# Tuning a nanobody against shikimate kinase

The target is shikimate kinase from Flavobacteriales: MSNTHIIILGYMGCGKSTIAKKLTSVLGFSHVDLDKQIELSIKMSISDFFNINGEIEFRKIEKKILEKSLKSKTQTIISLGGGTPCYYDNMDFILKVSNNVFFINTSLDELTDRLFKEKDSRPLIKSFQSKDSLKEFVAKHLFERIVYYKRSNHTIKDENKSLEDLCNEIISKII

The starting nanobody, numbered sequentially rather than by an antibody scheme: DVQLVESGGGLVQPGGSLRLSCAASESISSDDFMAWYRQGPGEQRELVAVIASDGFTYYADSVKGRFTISRDNAKNMVYLLMSNLRPEDTAVYYCNRDGKGPWGQGTQVTVSS

Folding the sequences together gives this model.
Amino acid sequence: MSNTHIIILGYMGCGKSTIAKKLTSVLGFSHVDLDKQIELSIKMSISDFFNINGEIEFRKIEKKILEKSLKSKTQTIISLGGGTPCYYDNMDFILKVSNNVFFINTSLDELTDRLFKEKDSRPLIKSFQSKDSLKEFVAKHLFERIVYYKRSNHTIKDENKSLEDLCNEIISKII
Amino acid sequence: DVQLVESGGGLVQPGGSLRLSCAASESISSDDFMAWYRQGPGEQRELVAVIASDGFTYYADSVKGRFTISRDNAKNMVYLLMSNLRPEDTAVYYCNRDGKGPWGQGTQVTVSS
Repeated sequence: MSNTHIIILGYMGCGKSTIAKKLTSVLGFSHVDLDKQIELSIKMSISDFFNINGEIEFRKIEKKILEKSLKSKTQTIISLGGGTPCYYDNMDFILKVSNNVFFINTSLDELTDRLFKEKDSRPLIKSFQSKDSLKEFVAKHLFERIVYYKRSNHTIKDENKSLEDLCNEIISKII
Repeated sequence: DVQLVESGGGLVQPGGSLRLSCAASESISSDDFMAWYRQGPGEQRELVAVIASDGFTYYADSVKGRFTISRDNAKNMVYLLMSNLRPEDTAVYYCNRDGKGPWGQGTQVTVSS
């Protein structure tokens, strides 16, 4: 499976889109942000869609758009939503069609720090008043999801590394 | 593949204490989440406690304040100290890394009513 799509996944706050955009500029591939593709398809924000239609309907649409994106013949860098690998057979399908699946494994402290700074723009975590309470939520939520993320072909540890270093590590492992 | 071997279970009266041990066959990575699960008779396996890579701990509401998870990476050990045990705590207890298999045989804890 040469020249398969490059899939960037991980927990919210791990910098998936930032890494994907840097890879795009270095490698010259196109970038697809799956959440943005979903929003284009449903013609509203994901948050509004959840409120109107519920999570089950969102996950059905997410699965369809994921499968469509992965069937493209042009090699593409695809960044996923944090929940995308965790539902249905999505991770199985991803691994069937790509051998370039990268989990960005950001430390619990760094995830918490980034998310706390951004919490007002993220409805799921907006209500947390302290880093300690946010860290407890993130730890539990990440633990529920880590089993899916660690199925990736490669785990990239994001601790004390620059964006350049992370991208160079990813590039060195692409086949 | 890390093999995990649970021990320390037994029969105990309500209000009693037990310390479960989990031995890992290889070094436990600083990046690994370590966890204890339990499975009661006819029940699904449920999460009891997690210890994150940086030492942060999470507990299920049913055991919070009574159970303590800890890890000793130098000895490749994970522990669960269980206090004030109740009949509802009766289960096979499993140690786990990152929420995925393979699962060990577990260790039986029985709290007599």

Every structure and binding outcome here is predicted by computer, and none has been measured.

## The aromatic and acidic contacts of the CDRs

The first mutant is F33I/F56Y, written from here on in the form F33->I/F56->Y. The binder's F33, in CDR1, rests on target L142 and F143, while its F56, in CDR2, lies against target L108, K135, E136 and A139. The pair scores far below the starting design, which remains the reference, the best design so far. No reliable complex is predicted, and this mutant alone cannot show which mutation is responsible.

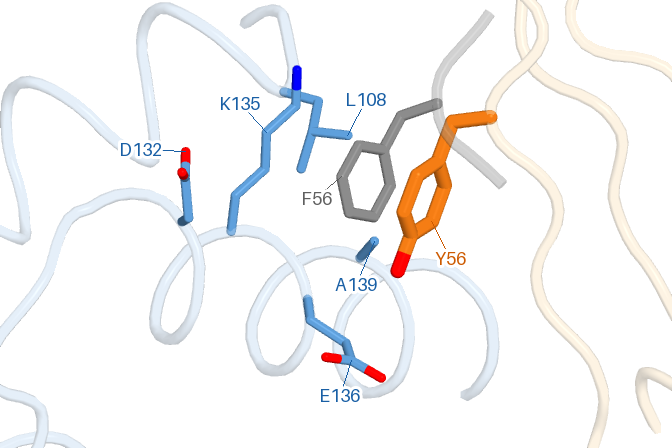
F56->Y is shown with the old side chain in gray, the new one in orange, and target L108, K135, E136 and A139 in blue. In every panel, a dashed line is a polar contact in that particular model; the text counts only contacts that most of the models share.

D98->V changes a CDR3 aspartate that touches target I146 and forms a salt bridge with target K150. It scores far below the reference, with no dependable placement on the target. Valine could suit I146 but cannot pair with a lysine, so the lost charge is the likely cause.

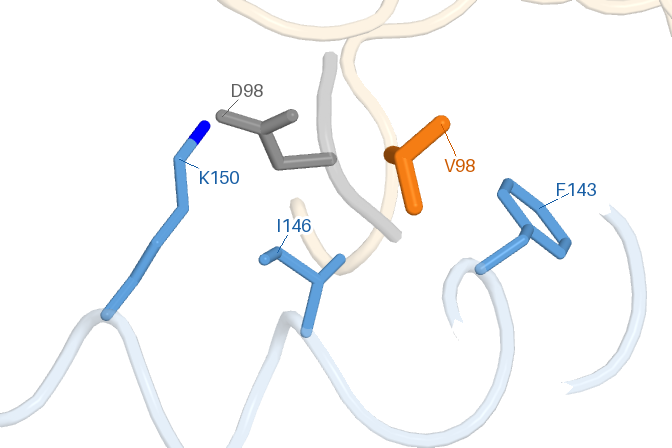
D98->V is shown beside target F143, I146 and K150.

Next comes F56->Y alone, adding a hydroxyl to the ring that covers target L108, K135, E136 and A139. This scores about level with the reference and is not kept. Tyrosine meets the same residues, so the hydroxyl seems to matter little. The first mutant's drop therefore probably comes from F33->I or from the combination.

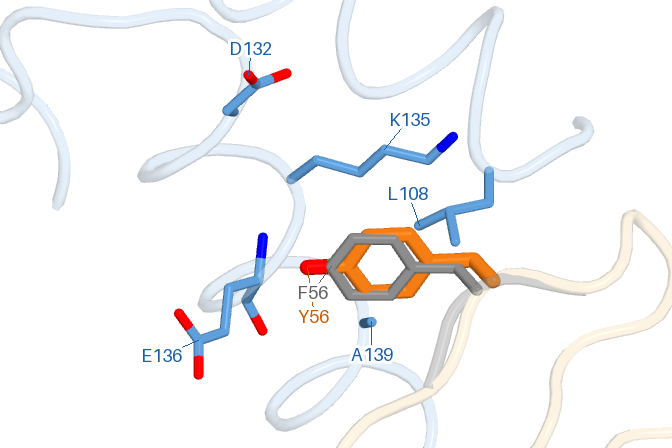
F56->Y appears among target L108, D132, K135, E136 and A139.

D54->R reverses a CDR2 charge that pairs with target K135 but also sits near the like-charged target D109. The mutant lands far below the reference, and its binding mode is uncertain. Although arginine might complement D109, it may be too bulky here or be repelled by K135.

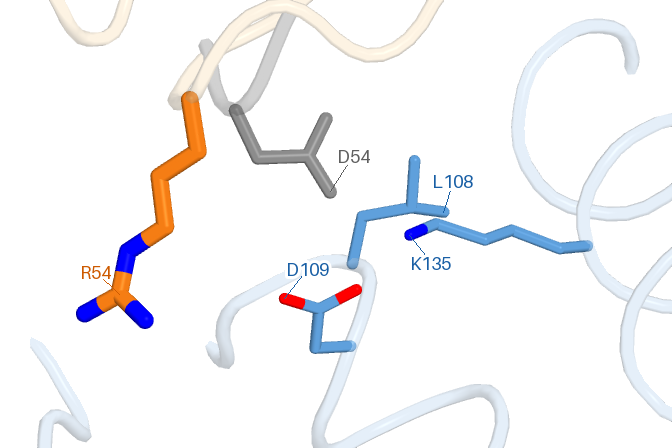
D54->R is drawn with target L108, D109 and K135.

## CDR2 and the target surface around L108

A52->M lengthens a CDR2 side chain that only grazes target L108. It scores far above the reference and takes its place. Methionine settles against target L108 and A139, probably filling a nonpolar space that alanine leaves open. The salt bridge from binder D54 to target K135 disappears, so that pairing is evidently dispensable in this model.

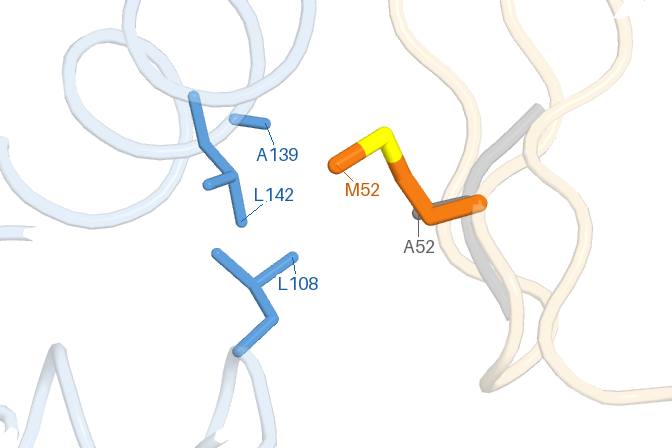
A52->M is shown with target L108, A139 and L142.

With M52 in place, D54->E/G99->V alters the aspartate near target D109 and a CDR3 glycine in light contact with target F143 and V147. The result is far below the reference, with no trustworthy complex to inspect. A longer acid could press closer to D109, or a branched residue could strain CDR3, but the two effects cannot be separated.

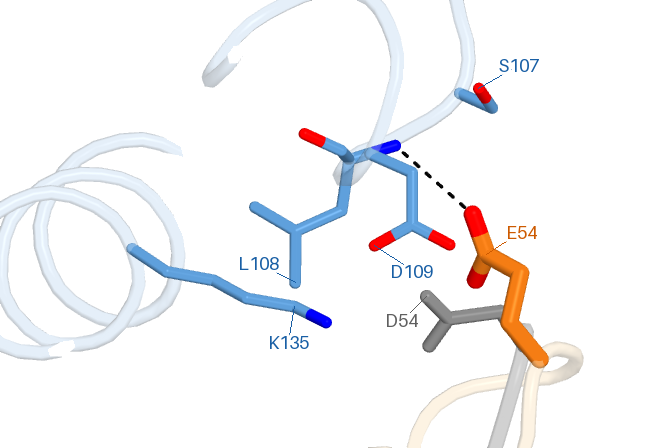
D54->E is shown near target S107, L108, D109 and K135.

F56->L/Y58->H replaces two CDR2 aromatics, F56 on the target patch around L108 and A139, and Y58 along target E136 and K140. This mutant scores far below the reference and cannot be placed with confidence. Broad rings can cover the carbon stems of lysine and glutamate, and shrinking both plausibly gives up too much of that cover.

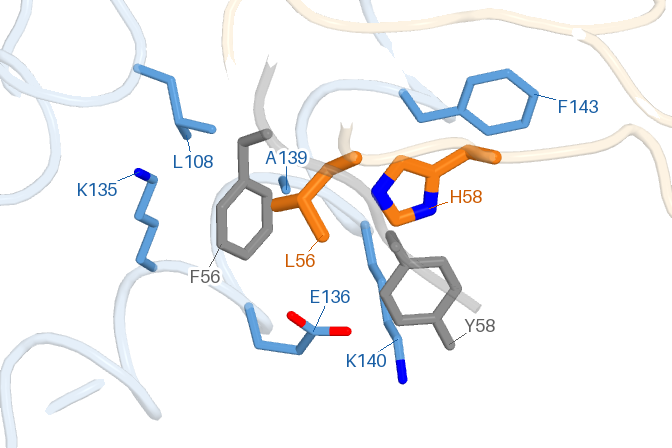
F56->L/Y58->H appears with target L108, K135, E136, A139, K140 and F143.

## Around the target helix carrying F143

F33->I now comes alone, at a ring that touches target L142, F143 and I146 in the current reference. It scores about the same as the reference, which stands. Isoleucine keeps F143 and I146 but lets go of L142, which binder M52 picks up. That handover may explain why I33 is tolerated here, whereas the first mutant had only alanine at 52.

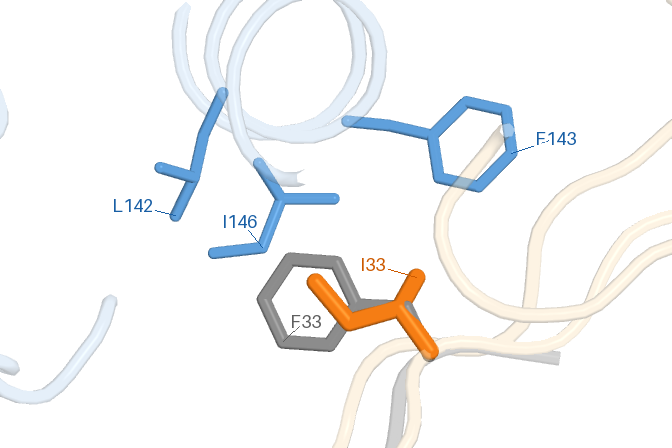
F33->I is drawn against target L142, F143 and I146.

D98->I puts a larger hydrophobic residue in place of the aspartate that leans on target K150 and pairs with its charge. The mutant falls far below the reference, and no convincing complex emerges. Valine and isoleucine both point to a need for the salt bridge, though both are also beta-branched and might distort the loop.

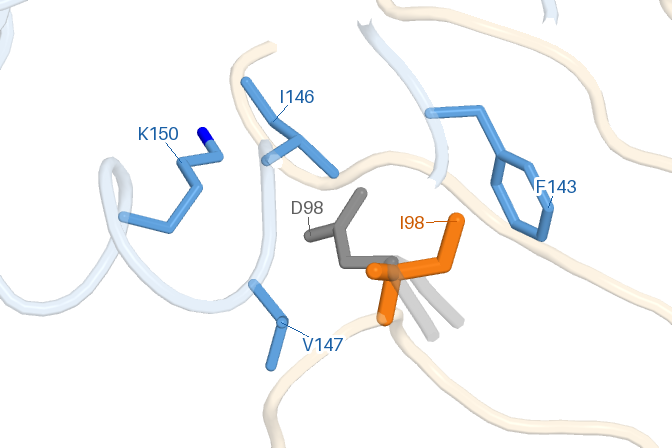
D98->I is shown with target F143, I146, V147 and K150.

D54->Y/Y59->E changes the CDR2 aspartate near target D109 and a tyrosine that just brushes target E136. It scores far below the reference, without a reliable binding mode. A new acid near E136 could be repelled, or a ring at 54 could be too large. Every replacement tried at 54 is bigger than aspartate, but only arginine is tested alone.

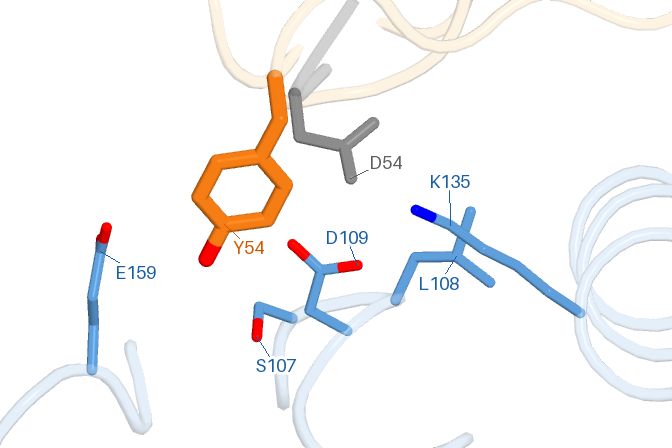
D54->Y is overlaid on the reference's pose, near target L108, D109, K135 and E159.

F33->I/Y58->W combines the smaller side chain at 33, where phenylalanine meets target L142, F143 and I146, with a larger ring at 58, where tyrosine lies on target E136 and K140. The pair scores above the reference, and both mutations are carried forward. I33 holds F143 and I146, and W58 has the same partners as tyrosine. Since F33->I alone is neutral in this background, the gain points to tryptophan, whose wider face probably covers those long side chains better.

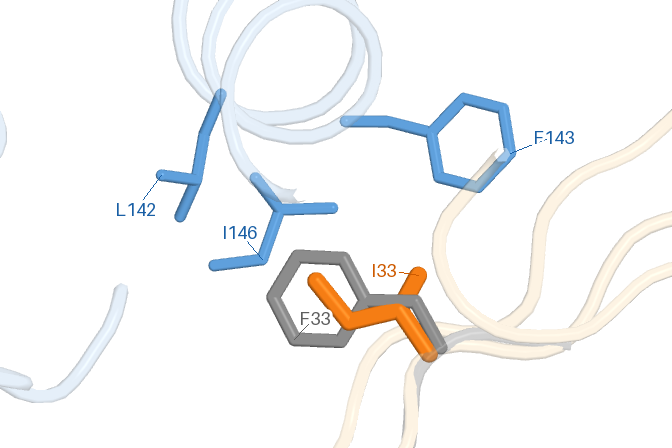
F33->I appears beside target L142, F143 and I146.

## CDR1, CDR3 and the rim of the site

S29->T adds a methyl group to a CDR1 residue with no consistent target contact. The mutant scores level with the reference and is left behind. Threonine makes no lasting contact either, which is probably why the change hardly registers.

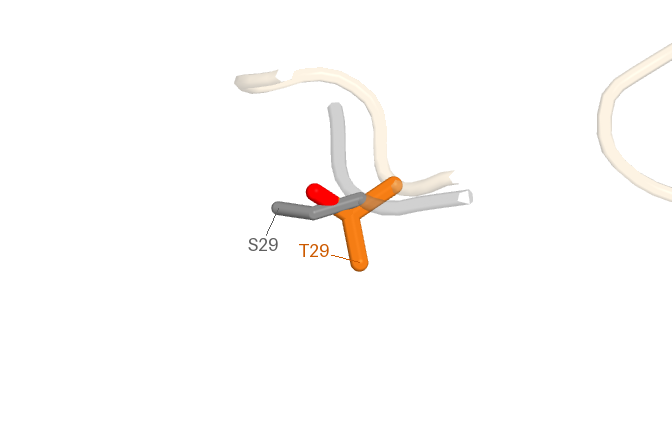
S29->T is shown with no target residue close enough to draw.

In I33->T/G99->A, the binder's isoleucine starts out against target F143 and I146, and its glycine skims target F143 and V147. This one comes in far below the reference. T33 retains only F143, while A99 now rests on F143 and binder K100 reaches V147. A smaller, polar residue at 33 likely leaves the hydrophobic patch poorly covered despite those added contacts, although a cost from alanine cannot be excluded.

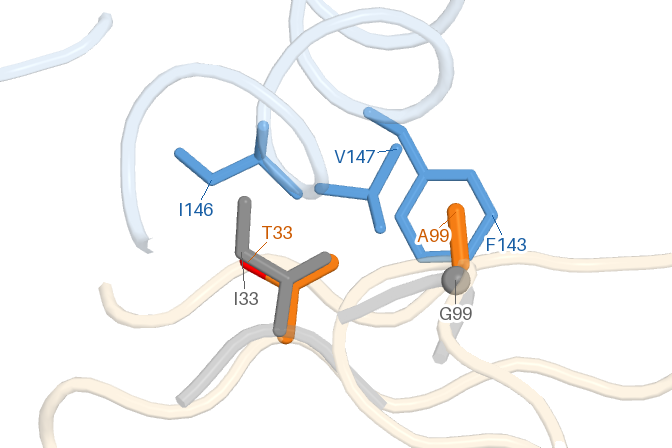
I33->T/G99->A is drawn with target F143, I146 and V147.

K100->A trims a CDR3 lysine that has only glancing contact with target V147 and K150. The outcome is essentially unchanged, so the reference keeps its lysine. Alanine still brushes V147, suggesting that neither the long chain nor its charge contributes much in this background.

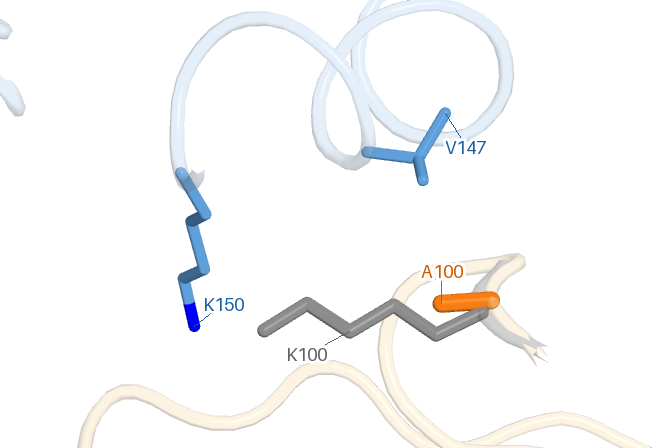
K100->A is shown next to target V147 and K150.

F56->Y/G99->N revisits the ring on target L108, K135, E136 and A139, along with the glycine at the edge of target F143 and V147. Scoring above the reference, it becomes the new one. Y56 keeps the ring's contacts, while N99 sits against F143 and hydrogen-bonds to the backbone of target E144. Binder K100 also settles on V147, and binder D61 comes near the like-charged target E136. Asparagine's short amide is the likelier source of the gain, given that F56->Y is neutral in the starting design, but G99->N is not tested alone.

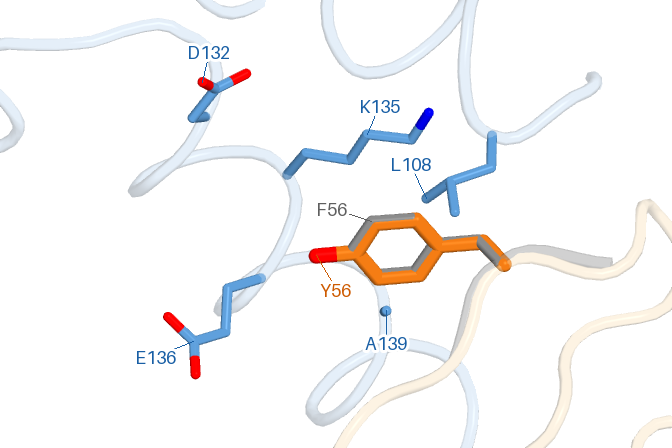
F56->Y is shown among target L108, D132, K135, E136 and A139.

S30->Y/N96->Y introduces rings at two marginal contacts, CDR1 S30 by target K157 and CDR3 N96 by target F143. It scores far below the reference. Each tyrosine still only grazes the same neighbor, so the contacts do not explain the drop.

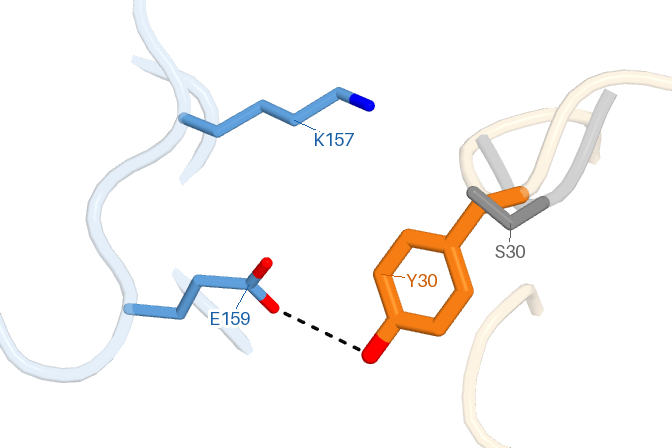
S30->Y appears near target K157 and E159.

D98->L/N99->L makes two polar CDR3 residues hydrophobic. D98 touches target I146 and pairs with target K150, and N99 contacts target F143 and the E144 backbone. The mutant ends up far below the reference, with no dependable complex predicted. Leucine side chains can supply neither the salt bridge nor the hydrogen bond, and either loss could be responsible. The result fits the earlier hydrophobic replacements at 98.

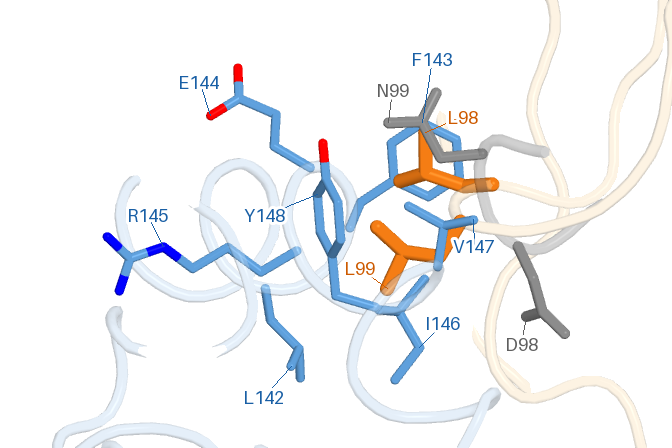
D98->L/N99->L is overlaid on the reference's pose, beside target residues L142 through Y148.

## The interface as a whole

The best design carries F33->I/A52->M/F56->Y/Y58->W/G99->N. It scores far above the starting design, and its interface is predicted with confidence.

Its sequence is: DVQLVESGGGLVQPGGSLRLSCAASESISSDDIMAWYRQGPGEQRELVAVIMSDGYTWYADSVKGRFTISRDNAKNMVYLLMSNLRPEDTAVYYCNRDNKGPWGQGTQVTVSS

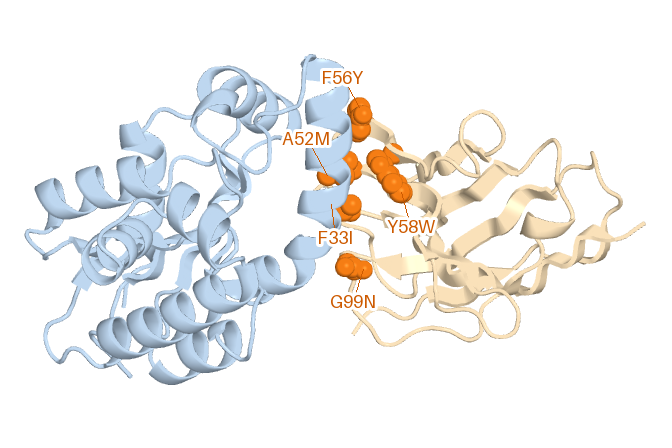
The whole final complex is shown with the target in pale blue, the binder in pale orange, and side chains that differ from the start as orange spheres.

The predictions favor a binder that surrounds target F143 with nonpolar surface, here from I33, A35, V50 and the framework residues Y37 and L47. A long hydrophobic side chain at binder position 52 extends that cover to target L108, A139 and L142, and methionine there gives the clearest single gain. With M52 present, position 33 accepts phenylalanine or isoleucine. Large aromatics are favored beside this core, with phenylalanine or tyrosine at 56 and tryptophan at 58 lying across the target's K135 to K140 stretch.

Around the rim, the favored design matches polar partners. Binder D98 pairs with target K150, and N99 reaches the backbone of target E144. Binder D31, D32 and K64 form modelled salt bridges with target K157, K150 and E136 respectively, although no mutant tests them. The modest changes tried at binder positions 29 and 100 make little difference.

The predictions most clearly disfavor hydrophobic replacements for D98 and arginine at 54. On the weaker evidence of paired mutations, they also argue against other larger residues at 54, threonine at 33, smaller side chains at 56 and 58, aliphatic residues at 99, an acid at 59, and tyrosines at 30 and 96.